# Fitting a minibinder to a Nocardioides VOC family protein

The target, a VOC family protein from an unclassified Nocardioides, possibly one domain of it: MSMVADGPIIQIGCVVDDLDKAEQTYSASFGITRWSRFTGVAFAPERTTYRGAPADLEIDVSLGYSGTQQVELIQPVRGRSIYTEFLERSGPGVHHLAWAVDNMADALDRARATGLVVVQQGEMNGMEFAYLETPGMGTHFVELMRLSPQMREGFAAMQAAAAVPETLA

The starting binder, 77 residues long: MDEFEEKALEMLEDLVDDEGIDAIKSLLSNSEDAQKYAKEFFEEVNDDDDDDDNNLIIFIMMIIYYLAYRILEERGQ

Predicted complex (target, then binder):
């Protein structure tokens, strides 16, 4: 099997320098009005690598839905990472497209066999993640995510809640 | 995780019994309320406070979201 991942894109990820402003922009004009914010998302050096070395970093995250498409906004808080590289290189913008995988180790073996470079990876409760830098693909990254059933169900609940108009409840 | 989810469901059912279904709707619409509730759950099931694991609290938020939505579905809400 030669595919690294072949399901739908499950997330469009953005890195921003002002999470409140980014949420407001989408809410004011583009119909993403329900945001779930998760502050203090920490990546411990025991479980996180950045460009081959243990990394200790923290981000704030907001998740919102445009129909079935999850949009993730990431504001780096602490530590050097591919998120801080992106801001320095390009400013705020679309940082990654993400795919789900069933087995991270197998997907990463396939990615490496095809020449894709893992530049940041780790795990936390309920998920594993890895960012790939791809030759010739421009400034964005590909993210692979292995999600526990609980994380998948939580994402589904947020998507469903976002489809319900708040004022009509 | 099954034991964890069962305890979370019990707390949500108690919340509905005590405060009504609108409390559940509030958790789904307000991430600050959901995070506060997840922290309360974490403190209740984790008497040992050596590890203030914010990522576990965030994971609990995800469990709370999907269980709350399931409760609403079961009740036709």
């Amino acid at each position: 099997m030669s595919m690294v991942a072949d399901g739908p894109i499950i997330q469009i990820g953005c890195v921003v320098d002002d999470l409140d402003k980014a949420e407001q922009t989408y809410s004011a004009s583009f119909g993403i009005t329900r945001w779930s914010r998760f502050t203090g998302v920490a990546f411990a050096p025991e479980r996180t690598t950045y460009r081959g070395a243990p990394a200790d970093l923290e981000i704030d995250v907001s998740l919102g839905y445009s129909g079935t498409q999850q949009v993730e906004l990431i504001q780096p808080v602490r530590g050097r990472s591919i998120y801080t590289e992106f801001l320095e290189r390009s400013g705020p913008g679309v940082h990654h497209l993400a795919w789900a995988v069933d087995n991270m180790a197998d997907a990463l073996d396939r990615a490496r066999a095809t020449g894709l470079v893992v530049v940041q990876q780790g795990e936390m409760n309920g998920m594993e993640f890895a960012y790939l830098e791809t030759p010739g693909m421009g400034t964005h990254f590909v993210e692979l995510m292995r999600l526990s059933p609980q994380m998948r169900e939580g994402f589904a609940a947020m998507q469903a809640a976002a489809a319900v108009p708040e004022t009509l409840a | 995780m099954d034991e964890f989810e069962e305890k979370a469901l019990e707390m949500l059912e108690d919340l509905v019994d005590d405060e009504g279904i609108d409390a559940i709707k509030s958790l789904l619409s307000n991430s600050e309320d959901a995070q506060k509730y997840a922290k309360e759950f974490f403190e209740e099931v984790n008497d040992d406070d050596d590890d203030d694991d914010n990522n576990l609290i965030i994971f609990i938020m995800m469990i709370i979201y999907y269980l709350a939505y399931r409760i609403l579905e079961e009740r036709g809400q």

The site combines a target strand around F38, a loop around N125 and a helix that includes Q150 through A161. The binder lays its helix 4 across them. All structures here are computed, and so is every verdict on whether a mutation helps or hurts binding. Each round modifies the parent sequence, the best design up to that point.

## Helix 4 and the loop leading into it

Round 1: what does N54I/N55S/L56I/F59S do to the start of helix 4?

Prediction: a poorer predicted binder. Binder N54 and N55 had hydrogen-bonded to the target backbone at T39, G40 and A42. Isoleucine has no polar group for that job, and S55 bonds to target N125 instead. S59 also bonds there, but gives up the phenylalanine's packing against target N125, G126, Q150 and M151. The new bonds apparently do not cover the losses.

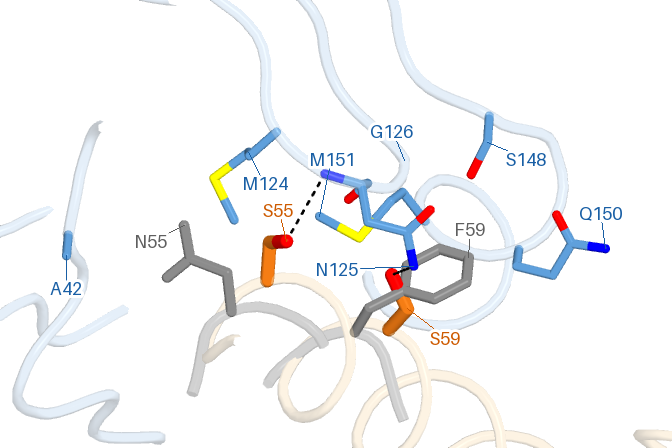
Binder F59S and N55S near target A42, N125 and M151, with old side chains gray, new ones orange and target residues blue. The close-ups each come from a single predicted structure, whose polar contacts are dashed; only those that persist from model to model count as bonds in the text.

Round 2: how does L28I/F59H fare?

Prediction: predicted affinity falls. Binder position 28 only grazes target A161 either way. Histidine keeps a ring at 59, but this smaller, more polar one packs only against target N125, and binder L56 loses its backbone bond to that residue. Position 59 is the likelier cause.

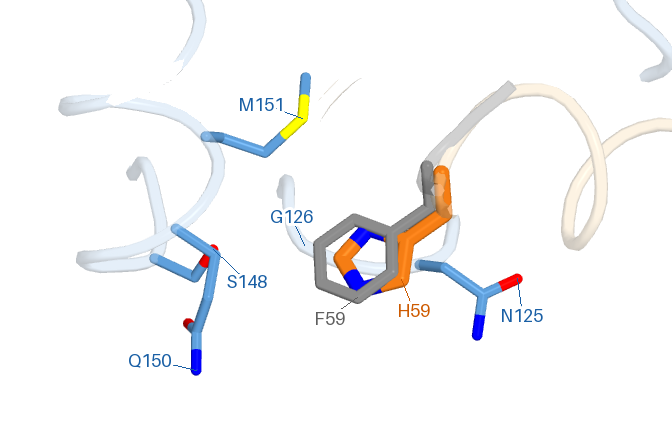
Binder F59H beside target N125, G126, Q150 and M151.

Round 3: what about L56M/Y69L, toward opposite ends of helix 4?

Prediction: a predicted gain, and both mutations carry forward. Binder M56 meets target N125 just as leucine did. L69 keeps target A157 but leaves A160 in this model, while binder Y66 adds packing on target G154. A smaller residue at 69 may let the helices settle together, though either mutation could be responsible.

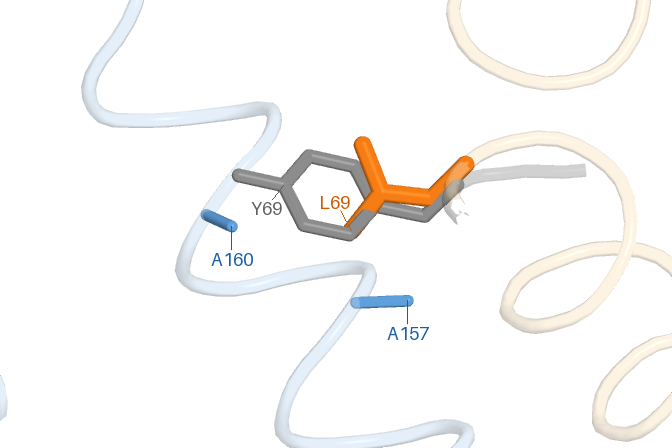
Binder Y69L beside target A157 and A160.

Round 4: does D50A, in the loop before helix 4, matter?

Prediction: predicted affinity rises, and A50 joins the parent sequence. Neither residue makes steady contact with the target, so the interface offers no explanation. Removing a charge from this aspartate-rich loop might ease repulsion within the binder.

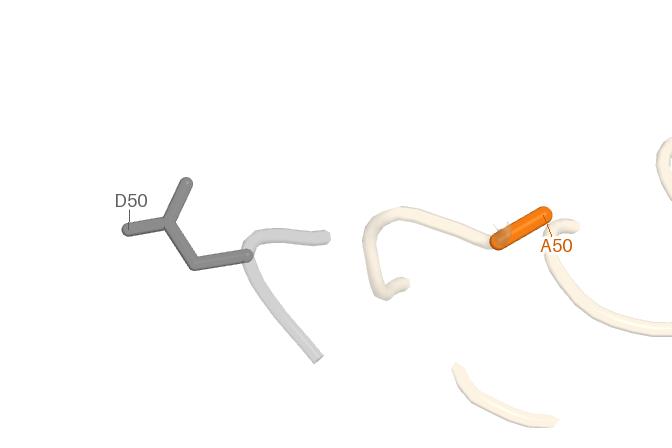
Binder D50A, with the old binder laid onto the new pose and no target residue close enough to draw.

## The middle of helix 4

Round 5: what follows from D53I/M56N/M62L/Y65W?

Prediction: a large predicted loss. Binder M62 had packed against target F38, M151, G154, F155 and M158, and the shorter, branched leucine misses F38 and M158. Bulky W65 adds target S36 and A157, N56 still bonds to target N125, and I53 makes no steady contact. Binder N54 also loses its bonds to target T39 and G40, so the blame may be shared.

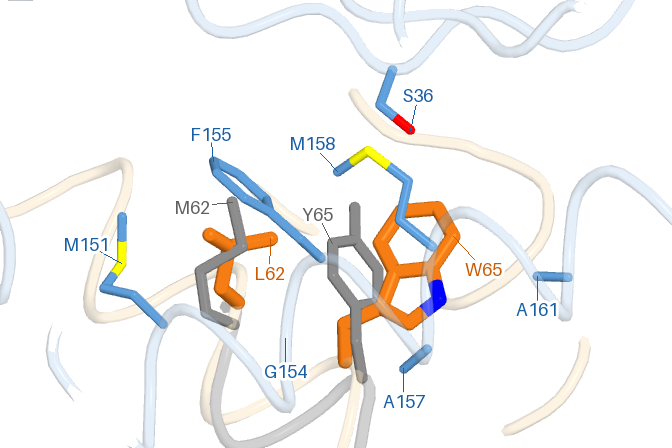
Binder M62L and Y65W among target S36, M151, F155, A157 and M158.

Round 6: how does the binder respond to D53E/N54D/M62N/Y66S?

Prediction: predicted affinity drops sharply. The model cannot place this variant reliably, so its contacts are unknown. Plausibly, aspartate cannot donate the hydrogen bonds of binder N54, and asparagine at 62 is too short and polar for the hydrophobic patch.

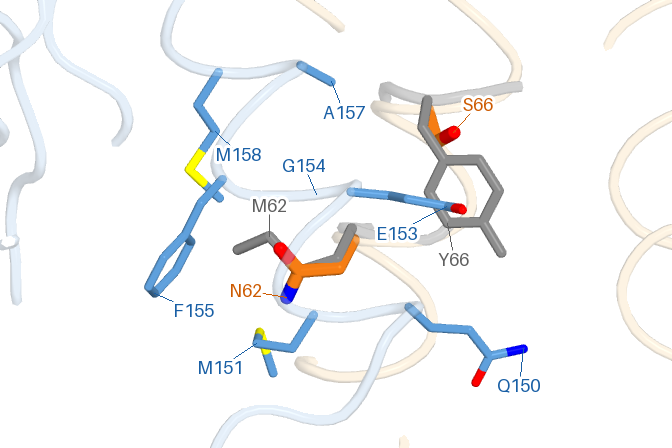
Binder M62N and Y66S, shown with target M151, E153, G154, F155 and M158.

Round 7: what is the effect of F4E/Y66G?

Prediction: a much poorer predicted binder, again without a trustworthy pose. Glycine removes the ring that lay on target Q150, E153 and G154. Binder F4 had no steady target contact, but a charge there could disturb the binder's own fold. This round cannot separate the two.

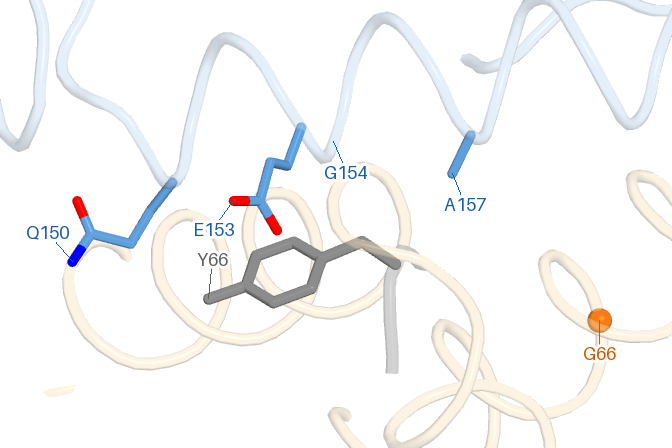
Binder Y66G near target Q150, E153 and G154, with the variant laid onto the earlier design's pose.

Round 8: what happens with M62Q alone?

Prediction: predicted affinity falls. Glutamine is about as long as methionine and still meets target F38, M151 and G154, but it loses F155 and M158. Its polar amide probably suits this greasy patch less well than flexible, nonpolar methionine. Leucine's lost contacts in round 5 suggest that reach matters too.

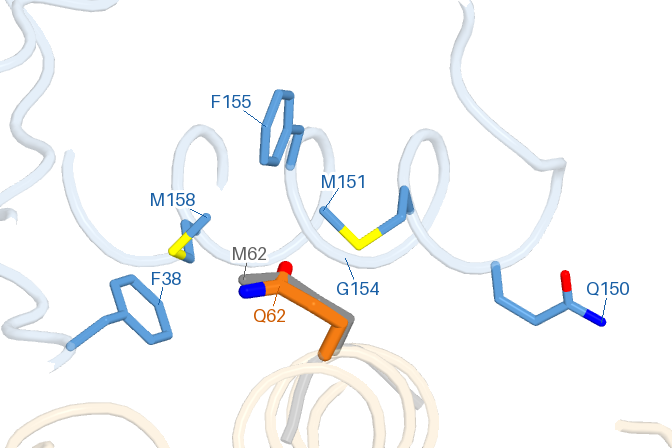
Binder M62Q among target F38, M151, G154, F155 and M158.

Round 9: where does F59V/I63K lead?

Prediction: to a steep predicted loss. Valine is hydrophobic but short, and retains only target N125. Lysine merely brushes target Q150, where isoleucine had packed, and binder Y66 comes away from target Q150 and E153. Like serine and histidine, valine fails to span the space that F59 fills.

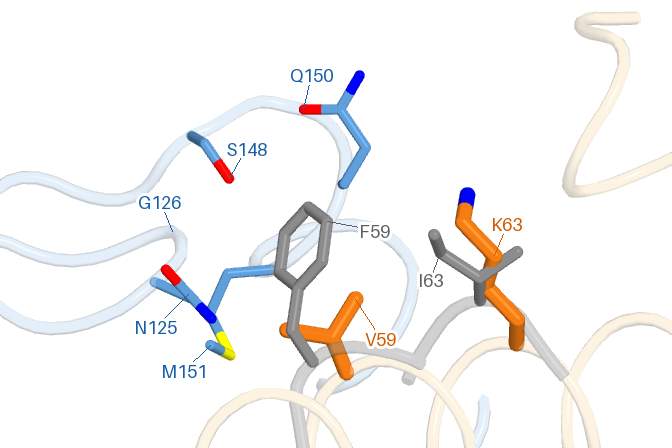
Binder F59V and I63K beside target N125, G126, Q150 and M151.

## The target helix and the strand edge

Round 10: how does S29L/D52I/Y66G/R70K compare with the parent sequence?

Prediction: it is a better predicted binder, and all four mutations stay. Binder S29 had no steady contact, whereas L29 packs against target R34, A161 and V164 and bonds to R34 through its backbone. K70 preserves the salt bridge to target E153, and I52 has no lasting contact.

G66 only skims the target helix, while binder L28 gains target A157. The new packing may offset the missing tyrosine. Since Y66G also appeared in round 7, its context evidently matters, and F4E may have done the damage there.

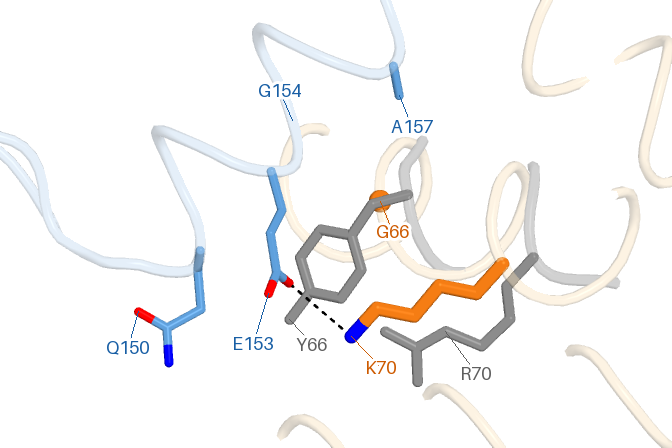
Binder Y66G and R70K facing target Q150, E153, G154 and A157.

Round 11: what comes of D47G/M61K?

Prediction: a predicted gain, and the pair enters the parent sequence. Binder M61 simply packed on target F38. Lysine's long hydrocarbon stem keeps that contact, and its amino group adds a hydrogen bond to the target backbone at R37. Binder S31 and Y65 gain contacts with target S36. Position 47 has no steady contact, but removing another loop charge may contribute.

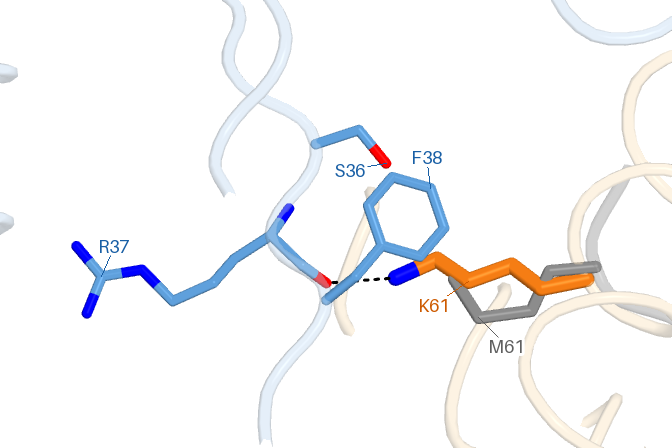
Binder M61K beside target S36, R37 and F38.

Round 12: what does E5K/N54H change?

Prediction: predicted affinity falls a long way. Binder K5 turns a like-charge encounter with target E153 into a salt bridge, but gives up the glutamate's bond and packing with target Q150. H54 hardly reaches target T39 and G40, where asparagine bonded to the backbone. The salt bridge seems a poor exchange for those contacts.

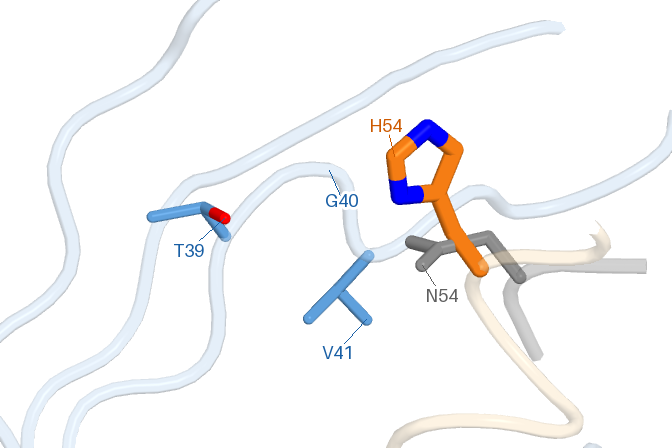
Binder N54H beside target T39, G40 and V41.

Round 13: and L28Y/S31N/L69F/K70E?

Prediction: a far poorer predicted binder. Binder Y28 adds packing on target A160 and a bond to A161, while F69 touches the same alanines as leucine. However, N31 loses the serine's bond to target S36, and E70 breaks the salt bridge to target E153. That charge reversal is a likely contributor, though it is not isolated.

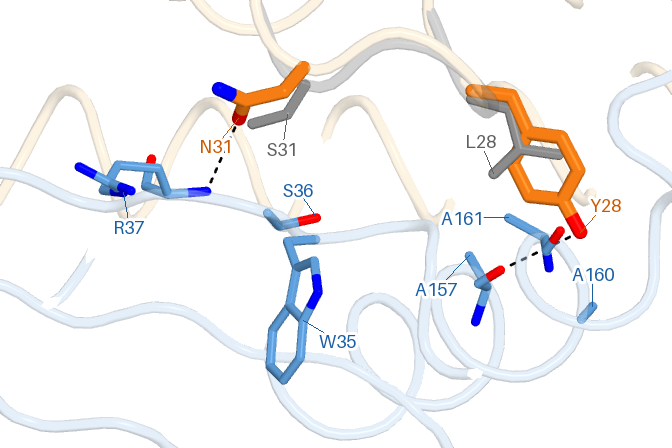
Binder L28Y and S31N near target S36, R37, A157, A160 and A161.

## Helices 3, 1 and 4

Round 14: does Q35E/E44K in helix 3 make a difference?

Prediction: predicted affinity holds about level, and the parent sequence stays. Binder E35 could in principle pair with target R37 but, like glutamine, only brushes it. Position 44 makes no steady contact with either charge.

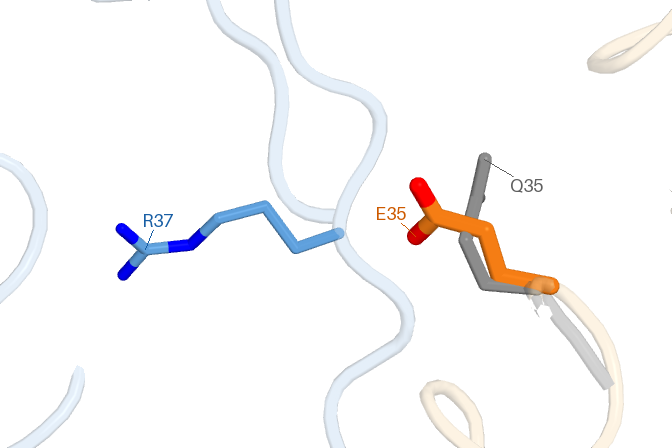
Binder Q35E near target R37.

Round 15: what about E6K/E73Q, in helices 1 and 4?

Prediction: essentially no predicted change, and neither mutation is kept. Both binder positions lack steady target contacts before and after, which fits their tolerance of altered charge.

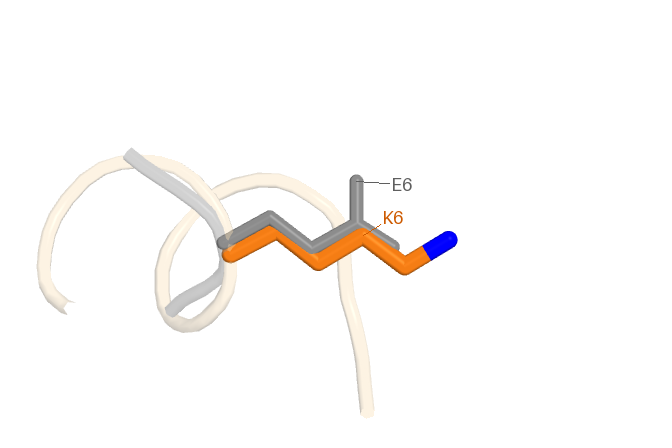
Binder E6K, with no target residue close enough to draw.

## What this target wants

The best design comes from round 11 and carries S29L/D47G/D50A/D52I/L56M/M61K/Y66G/Y69L/R70K. It is a far better predicted binder than the start, with a confidently modelled interface.

Its sequence: MDEFEEKALEMLEDLVDDEGIDAIKSLLLNSEDAQKYAKEFFEEVNGDDADIDNNMIIFIKMIIYGLALKILEERGQ

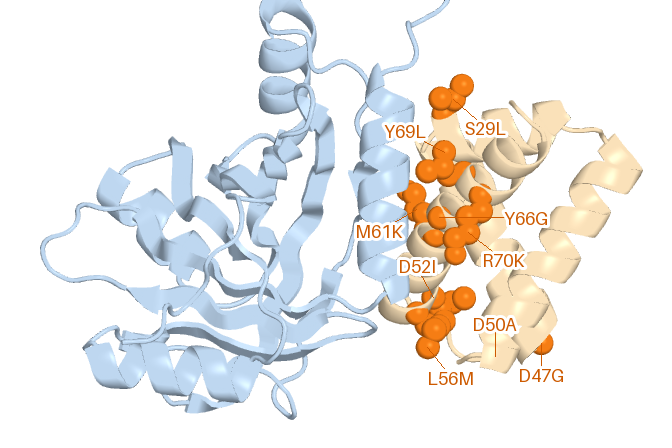
The final complex, with the target pale blue, the binder pale orange and side chains that differ from the start as orange spheres.

The predictions favor a hydrophobic center on binder helix 4. Position 62 wants a long, flexible, nonpolar side chain spanning target F38 to M158, a preference backed by a single mutation. F59 supplies a large ring between the target's N125 loop and M151, flanked by binder I58 and I63. Leucines at 28, 29 and 69 extend the packing toward target A157 through V164.

Around that center, the predictions favor well-placed polar groups: binder N54, N55, S31 and K61 bonding to the target backbone from R37 to A42, binder E5 meeting target Q150, and a positive charge at 70 facing target E153. Fewer aspartates in the binder's loop also appear helpful. Most of these preferences are inferred from combined mutations.

The predictions argue against smaller or more polar residues at 59 and 62, replacing N54, and making position 70 acidic. In these models, new contacts often fail to repay the loss of established ones.